Biochemist: The target is a thioredoxin-dependent peroxiredoxin from Gammaproteobacteria: MLTINQSAPNFSLYDAHDILHKLDDYKGHWLVIYFYPKDNTPGCTKEACALRDNSAKFEDLNTRIIGISTDNSKSHLNFSQNQNLNFTLLADPKGEVSKAYEALFKLGPVKFSKRHSFIIDPTGKIAKIYRSVSPSTHSQELIDDLQQLQAEFNRQ

The starting design is a 68-residue minibinder: MSEEERRLFRRKEREIIELARELGLSEEDVEEARRYMEVLIEFFPADMTLDIFEIILETLREERRRRQ

Predicted complex (target, then binder):
């Protein structure tokens, strides 16, 4: 069971352009990991667009955003282009990273990433876990929580 | 399930059934997908219903291709 202040599970996943990303590449920044079931579906599109629309606020908060699903890199490229997304999508086709983050659903041949989110602090530790995400309100929820978490982090 | 959620589900279900037809899936495949949905709907928010239905349909298409 993942807990607050635990080191985040590592990942080594390819983005839409087949460039490799690792958790360590994001240290020094706050990181939002957004797991989602599938590219180009209505609910996932709504959430991704809300994150895109708030990109200036996340940038002001020294925060990087990555989306992870079990779709392949080609699907991610199409999704990113179709919706003009401005954050990185990572492919987890085997579901191994989704499983390590406790965000994998599997029933027989059916598998996909659950709509869970994580905030990771600049040292690579889990700062917040969201297991019940509403697409219409989650980007504002993330912004509010990041501000509080950063104030606490910076007082140390 | 609320009346609003039921109404939205029915409208979007028709759209997904049309997608299944375009993918070349049979009515039997659609019924199998509905059986998966009956199990899964209890585990996920209603706003994910169409996302999950589409995932199931594409999975069944891939399973059919592998068996041929």
């Amino acid at each position: 069971m993942l807990t607050i202040n635990q080191s985040a599970p590592n990942f080594s996943l390819y983005d839409a352009h087949d460039i490799l990303h690792k958790l360590d590449d994001y240290k020094g920044h706050w990181l939002v990991i957004y797991f989602y079931p599938k590219d180009n579906t209505p609910g996932c599109t709504k959430e991704a667009c809300a994150l895109r629309d708030n990109s200036a606020k996340f940038e002001d908060l020294n925060t990087r955003i990555i989306g992870i699903s079990t779709d392949n890199s080609k699907s991610h490229l199409n999704f990113s282009q179709n919706q003009n997304l401005n954050f990185t999508l990572l492919a987890d086709p085997k579901g191994e990273v989704s499983k390590a983050y406790e965000a994998l659903f599997k029933l027989g041949p059916v598998k996909f990433s659950k709509r869970h989110s994580f905030i990771i602090d600049p040292t690579g530790k889990i700062a917040k876990i969201y297991r019940s995400v509403s697409p219409s309100t989650h980007s504002q929820e993330l912004i509010d929580d990041l501000q509080q978490l950063q104030a606490e982090f910076n007082r140390q | 399930m609320s009346e609003e959620e039921r109404r939205l589900f029915r409208r979007k279900e028709r759209e997904i059934i049309e997608l299944a037809r375009e993918l070349g899936l049979s009515e039997e495949d659609v019924e199998e997908a509905r059986r998966y949905m009956e199990v899964l709907i209890e585990f996920f928010p209603a706003d994910m219903t169409l996302d999950i239905f589409e995932i199931i349909l594409e999975t069944l298409r891939e399973e059919r291709r592998r068996r041929q």

Where do they meet?

Structural biologist: The binder's second and third helices lie across a hydrophobic patch formed by the target's Phe105, Leu107, Pro109, Val110 and Phe112. The third also reaches the target's Pro37, Lys38, Thr41, Gly43 and Arg115. Every structure and outcome here is computed by structure prediction rather than measured.

Biochemist: I'll name binder residues and the target residues they touch. Asp51 hydrogen-bonds to Thr41 and the Gly43 backbone and pairs with Arg115, while Ile55 rests on Pro37, Lys38 and Phe112. Hypothetically, would Asp51→Tyr + Ile55→Asp make binding worse or better?

Structural biologist: Worse, by prediction, so the starting design remains the incumbent, our best so far. The candidate cannot be placed reliably. Losing a salt bridge and putting charge against a hydrophobic surface could each hurt.

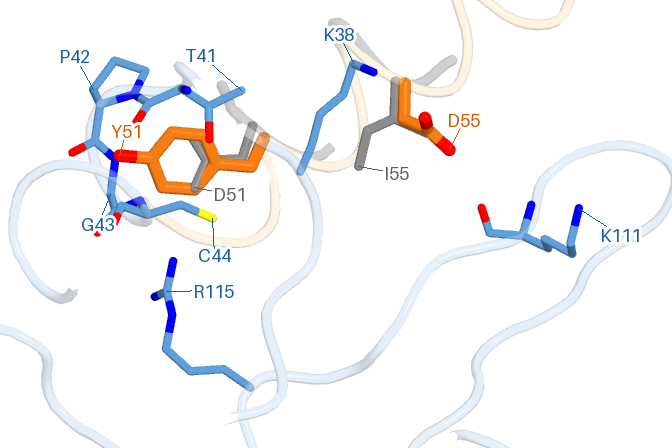
Asp51→Tyr + Ile55→Asp near target Lys38, Thr41 and Arg115, with old side chains gray, new ones orange and target residues blue, as in all close-ups. The close-ups each come from a single predicted structure, whose polar contacts are dashed; some don't hold up in repeat predictions, and the text doesn't count them.

Biochemist: Ile56 touches Val110. Is the Ile56→Met candidate predicted to be stronger or weaker?

Structural biologist: Weaker, and its position is uncertain. Flexible methionine may fill that space less snugly.

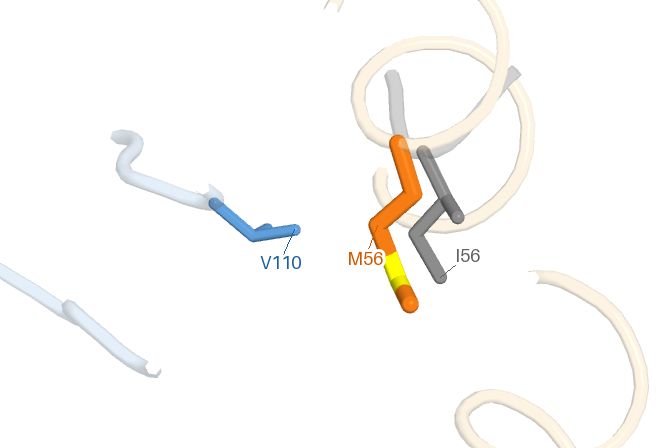
Ile56→Met beside target Val110, overlaid on the incumbent's pose.

Biochemist: Tyr36 contacts Leu107 and Val110, Met48 contacts Pro37 and Arg115, and Thr59 contacts Pro109 and Val110. Would Tyr36→Phe + Met48→Gln + Thr59→Gln bind better or worse?

Structural biologist: Far better in the prediction, and it becomes the incumbent. The binder shifts, putting Phe36 on the target's Phe105 and Phe112, where its Leu40 and Phe44 lose contact. Gln48 meets Pro135, and Gln59 keeps Val110 while hydrogen-bonding to the Lys111 backbone. Shedding the hydroxyl may suit that aromatic surface, but no change can be credited alone.

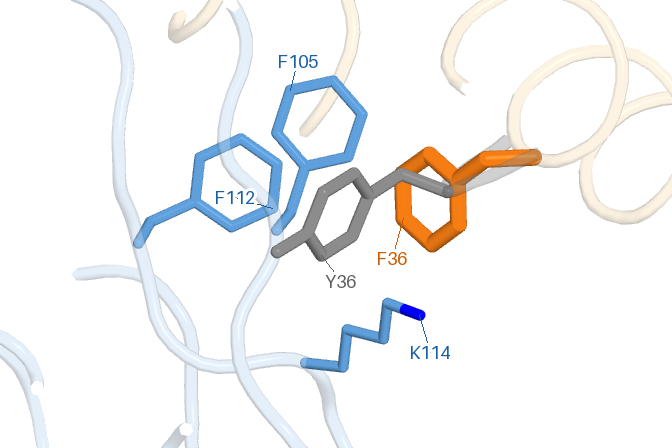
Tyr36→Phe by target Phe105 and Phe112, with the old binder laid onto the new pose.

Biochemist: Now Phe36 touches Phe105 and Phe112, Ile52 touches Pro37 and Phe112, and Ile56 touches Phe105, Val110 and Phe112. Is the binder improved by Phe36→Leu + Ile52→Val + Ile56→Phe?

Structural biologist: It appears not; predicted binding is level, so the incumbent stays. Leu36 keeps only Phe105, Val52 only Phe112, and Phe56 all its partners. The larger ring may offset the two smaller side chains.

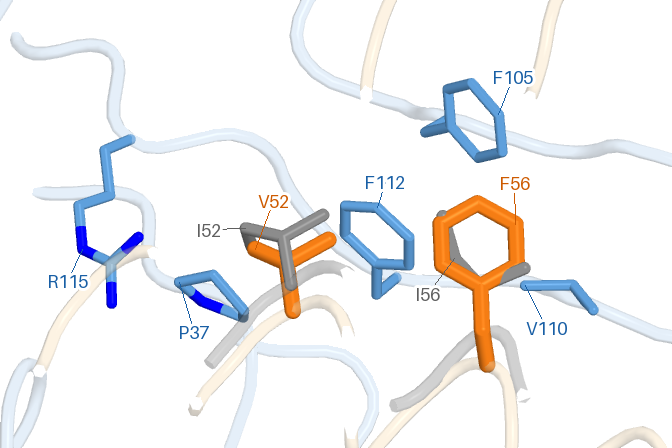
Ile56→Phe and Ile52→Val among target Pro37, Phe105, Val110 and Phe112.

Biochemist: Asp51 now bonds only to the Gly43 backbone, Ile55 keeps its original partners, and Leu60 covers Pro109 and Val110. Does Asp51→Ser + Ile55→Val + Leu60→Gly hold on more tightly?

Structural biologist: Seemingly not; its predicted grip loosens greatly, and no dependable arrangement emerges. Every side chain shrinks, probably sacrificing contact, and glycine may also destabilize the helix.

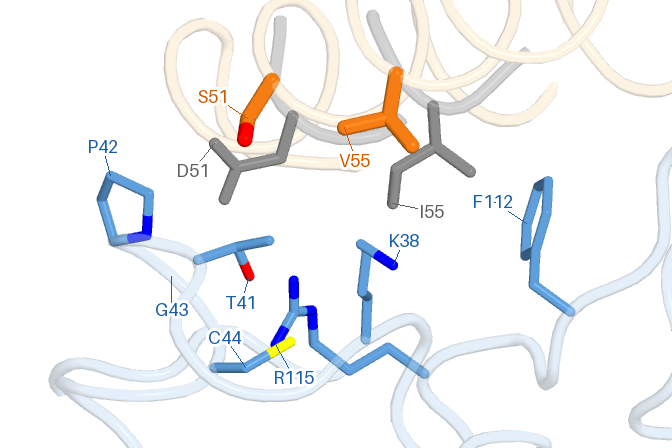
Ile55→Val and Asp51→Ser near target Lys38, Gly43 and Phe112, overlaid on the incumbent's pose.

Biochemist: Phe36 sits on Phe105 and Phe112, while the binder's Phe44 just grazes Ser132. Would Phe36→Ile + Phe44→Leu make binding worse or better?

Structural biologist: Much worse, as computed, with no trustworthy placement. Leucine was tolerated at 36 in other company, so isoleucine's branching near the backbone may fit poorly. Phe44 could also support the binder's fold.

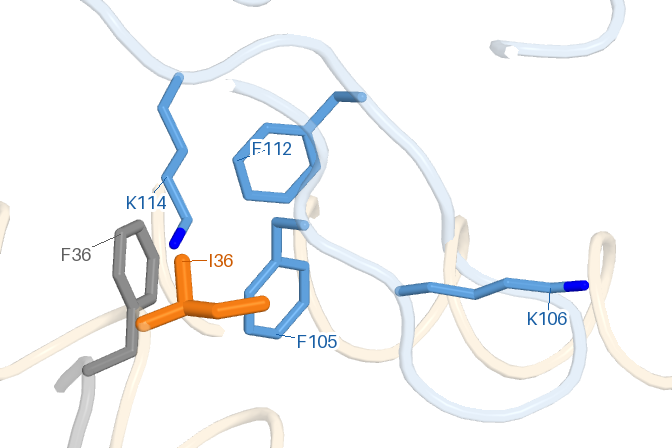
Phe36→Ile near target Phe105 and Phe112, overlaid on the incumbent's pose.

Biochemist: Gln48 touches Pro135, Ile55 touches Pro37, Lys38 and Phe112, and Glu63 touches Pro109. Is Gln48→Asn + Ile55→Thr + Glu63→Pro stronger or weaker?

Structural biologist: Far weaker, the prediction says. Asn48 hydrogen-bonds to Arg115, but Thr55 retains only Phe112, Pro63 has no lasting partner, and the binder's Phe36 loses Phe112. Reduced hydrophobic cover and a proline inside a helix are both plausible causes.

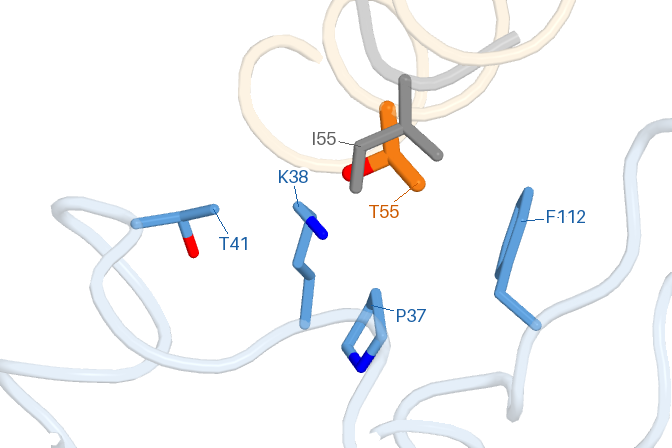
Ile55→Thr beside target Pro37, Lys38 and Phe112.

Biochemist: Leu40 has no consistent partner, and Asp51 bonds to the Gly43 backbone. Would Leu40→Gln + Asp51→Glu bind better or worse?

Structural biologist: Better, by prediction, making it the new incumbent. Gln40 stays off the target. Glu51 keeps Gly43, lies against and hydrogen-bonds to Thr41, and forms a salt bridge with Arg115. Its extra methylene probably restores the reach lost when the binder shifted, though the changes are not separated.

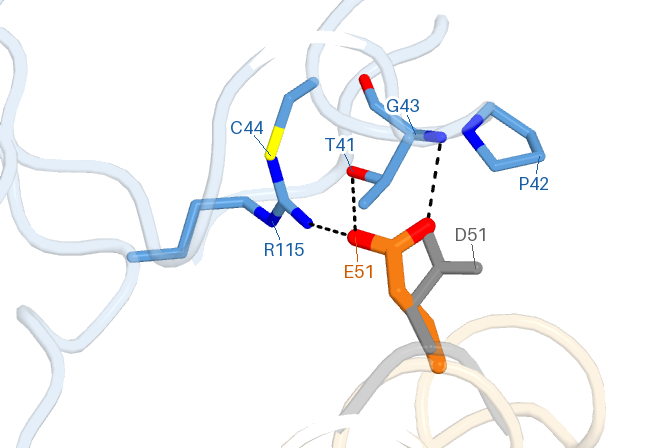
Asp51→Glu with target Thr41, Gly43 and Arg115.

Biochemist: Ile55 here contacts Lys38 and Phe112. Does Ile55→Trp improve the binder?

Structural biologist: It appears not; computed binding hardly moves, so the incumbent stands. Trp55 has the same partners, while the binder's Gln48 gains a hydrogen bond and Gln59 loses one. There seems to be room for bulk, but no reward.

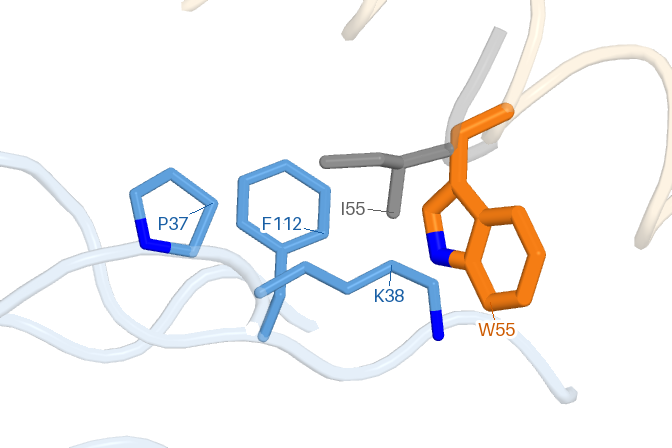
Ile55→Trp beside target Pro37, Lys38 and Phe112.

Biochemist: Phe36 spans Phe105 and Phe112, and Glu63 meets Pro109. Does Phe36→Val + Glu63→Arg grip more tightly?

Structural biologist: Seemingly not; the modelled grip is much looser. Val36 loses Phe112, while Arg63 keeps Pro109. Leucine lost Phe112 too without an overall penalty, so valine's short, branched shape or the charge reversal at 63 may matter.

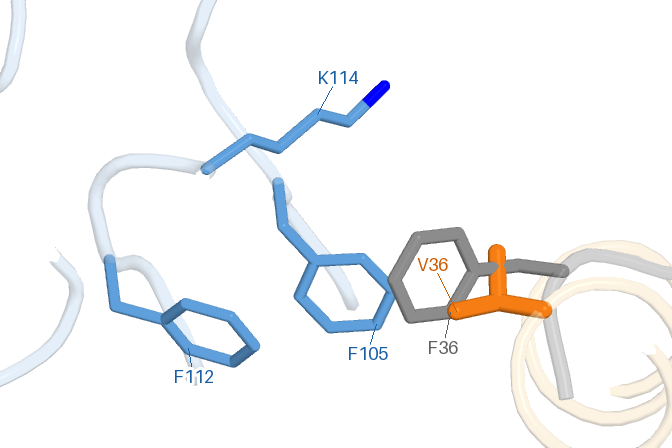
Phe36→Val near target Phe105 and Phe112.

Biochemist: Leu25 lies along Leu107, Gly108 and Pro109. Ile52 touches Pro37 and Phe112, and Ile56 touches Phe105, Val110 and Phe112. Would Leu25→Phe + Ile52→Lys + Ile56→Leu make things worse or better?

Structural biologist: Predicted binding is far worse. Phe25 loses Gly108, Leu56 loses Val110, and Lys52 only brushes Phe112. A charge at the hydrophobic center is a likely culprit, though not an isolated one.

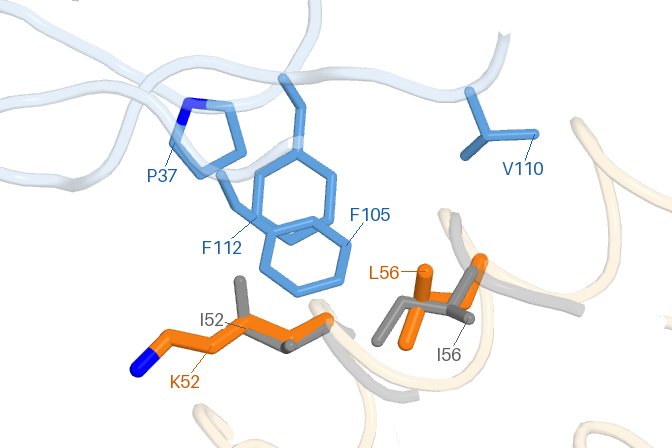
Ile56→Leu and Ile52→Lys among target Pro37, Phe105, Val110 and Phe112.

Biochemist: Leu25 follows that Leu107 to Pro109 stretch, and Ala33 touches Leu107. Is Leu25→Tyr + Ala33→Gly stronger or weaker?

Structural biologist: Weaker, as modelled. Tyr25 loses Gly108, Gly33 scarcely reaches Leu107, and the binder's Ile56 comes off Phe105 and Val110. The ring may disturb the fit, or glycine may loosen the second helix.

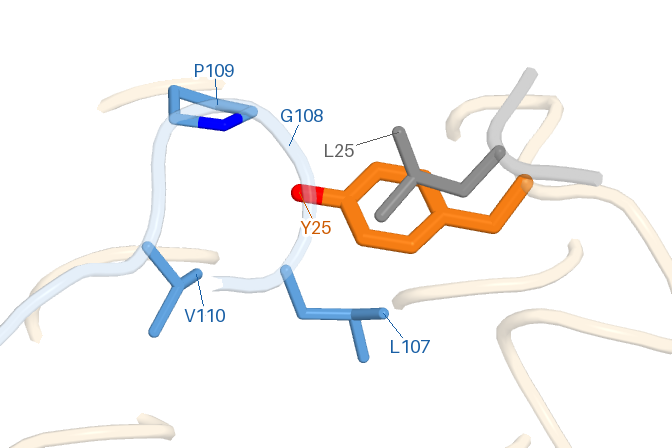
Leu25→Tyr against target Leu107, Gly108 and Pro109.

Biochemist: Ala20, in the first helix, has no regular contact with the target. Would Ala20→Tyr bind better or worse?

Structural biologist: Better in the prediction, and it takes over as incumbent. Tyr20 lies against Leu107 and Val110 and hydrogen-bonds to the Leu107 backbone. The binder's Asp29 and Glu32 also reach Leu107, while Leu25 withdraws. This change earns the credit alone, probably because tyrosine spans a gap alanine cannot, offering both a ring and a hydroxyl.

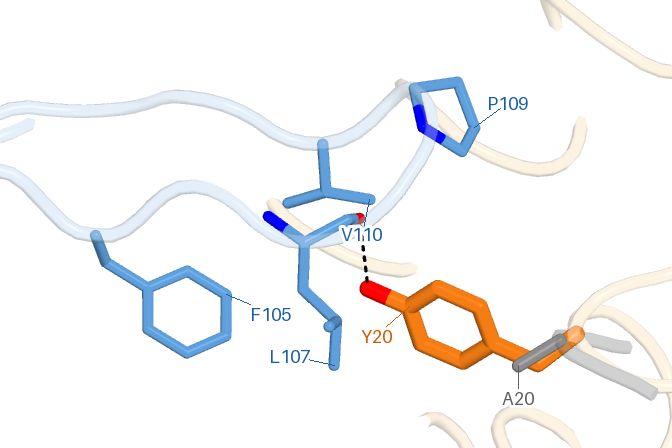
Ala20→Tyr beside target Leu107 and Val110.

Biochemist: Asp29 touches Leu107, Ile52 touches Pro37 and Phe112, and Glu63 touches Pro109. Is Asp29→Tyr + Ile52→Met + Glu63→Phe an improvement?

Structural biologist: It appears not; predicted binding worsens. All keep their partners and Tyr29 adds Gly108, though the binder's Tyr20 loses Val110. These contacts do not clearly explain the decline.

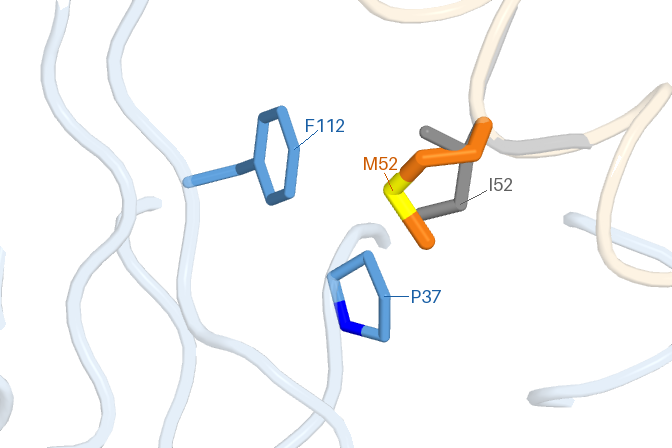
Ile52→Met with target Pro37 and Phe112.

Biochemist: Glu51 engages Thr41, Gly43 and Arg115, while Gln59 touches Val110 and bonds to the Lys111 backbone. Does Glu51→Tyr + Gln59→Glu hold on more tightly?

Structural biologist: Seemingly not; the computed grip weakens sharply. Tyr51 contacts Pro37, Thr41, Gly43, Cys44 and Arg115, hydrogen-bonding to Thr41 and the Cys44 backbone. Glu59 keeps Val110 and pairs with Lys38. Yet the Arg115 salt bridge and the Lys111 bond are gone, and they may be worth more than their replacements.

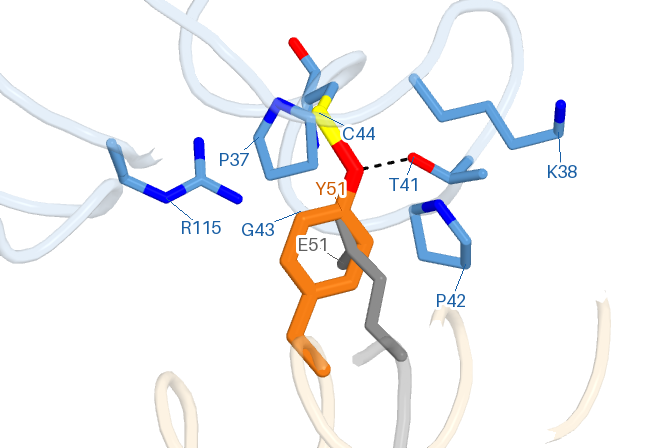
Glu51→Tyr among target Thr41, Gly43, Cys44 and Arg115.

Biochemist: Ser2 has no stable partner, and Asp29 touches Leu107. Would Ser2→Thr + Asp29→Thr make binding worse or better?

Structural biologist: Neither, by prediction, so the incumbent stays. Thr2 remains free and Thr29 keeps Leu107, suggesting that contact needs no charge. The binder's Tyr20 loses Val110 here too, without evident cost.

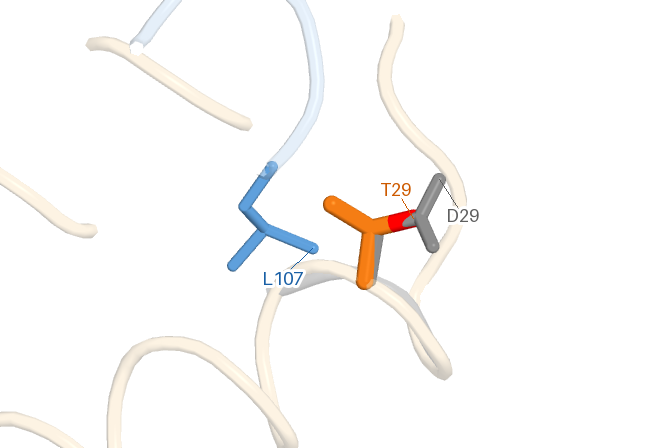
Asp29→Thr beside target Leu107.

Biochemist: Glu13 makes no persistent contact. Is Glu13→Gln stronger or weaker?

Structural biologist: Neither; it is expected to bind equivalently and is not kept. Gln13 is also clear of the target, so that charge probably matters little.

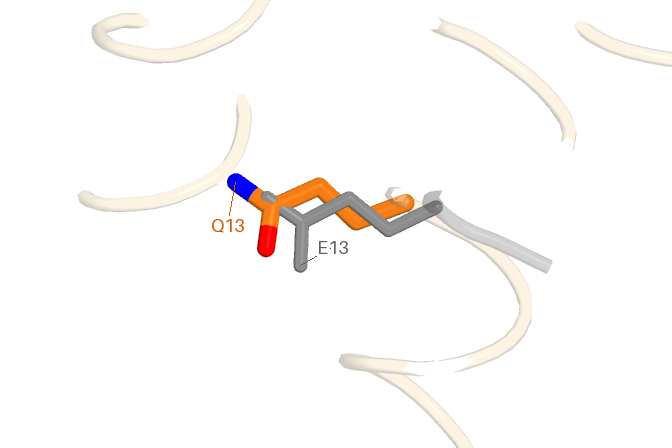
Glu13→Gln, with no target residue close enough to draw.

Biochemist: Ala33 now only skims Leu107, Leu60 covers Pro109 and Val110, and Glu63 meets Pro109. Would Ala33→Ser + Leu60→Lys + Glu63→Leu bind better or worse?

Structural biologist: Far worse, as predicted, and the docking is too uncertain to read contacts from. Lysine may suit the nonpolar Pro109 and Val110 poorly, but the other changes could contribute.

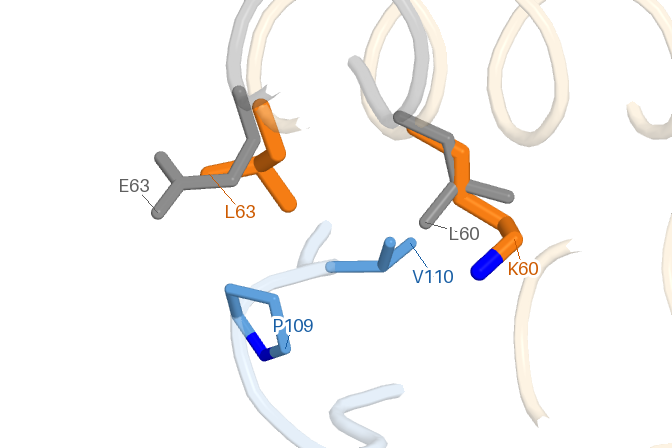
Leu60→Lys and Glu63→Leu near target Pro109 and Val110, overlaid on the incumbent's pose.

Biochemist: Glu32 touches Leu107, and Leu60 touches Pro109 and Val110. Is the binder improved by Glu32→Val + Leu60→Ile?

Structural biologist: It appears not; predicted binding is about the same, and the incumbent stays. Val32 leaves the target and Ile60 keeps only Val110. The binder's Leu23 reaches Pro109 and Leu25 returns to Leu107 and Gly108, perhaps compensating.

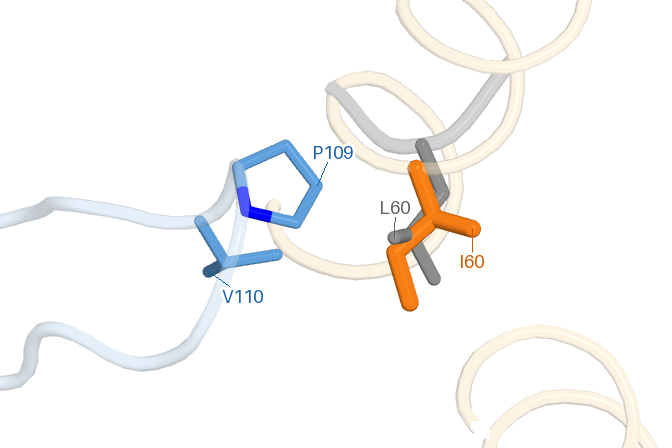
Leu60→Ile near target Pro109 and Val110.

Biochemist: Which design is best overall?

Structural biologist: The one carrying Ala20→Tyr + Tyr36→Phe + Leu40→Gln + Met48→Gln + Asp51→Glu + Thr59→Gln. It has a confidently modelled interface and is predicted to bind far better than the start: MSEEERRLFRRKEREIIELYRELGLSEEDVEEARRFMEVQIEFFPADQTLEIFEIILEQLREERRRRQ

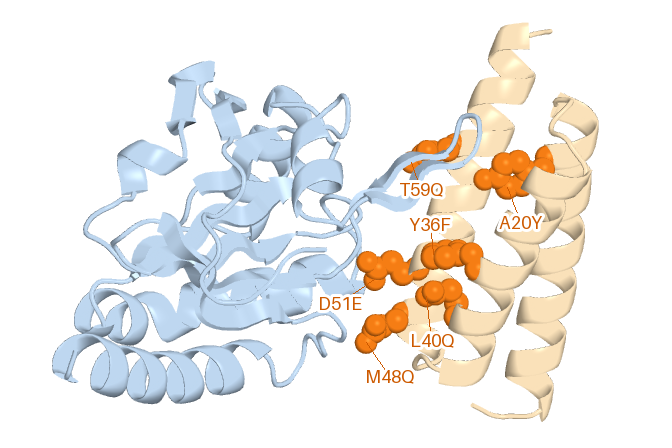
The final complex, with the target pale blue, the binder pale orange and side chains that differ from the start as orange spheres.

Biochemist: So what does this target want from a binder?

Structural biologist: The predictions favor a hydrophobic center, with the binder's Phe36, Ile52, Ile55, Ile56 and Leu60 covering the target's Pro37, Phe105, Pro109, Val110 and Phe112. Some nonpolar swaps are tolerated, including tryptophan at 55. Around that center they favor side chains with the reach to make specific bonds: tyrosine at 20 for the target's Leu107 backbone, glutamate at 51 for Thr41, Gly43 and Arg115, and glutamine at 59 for the Lys111 backbone.

They disfavor methionine at 56. Other warnings come from combined changes and are less certain: charged or small polar residues in the center, valine or isoleucine at 36, loss of the acid at 51, rings at 25, replacement of Glu63, and glycine or proline within the helices.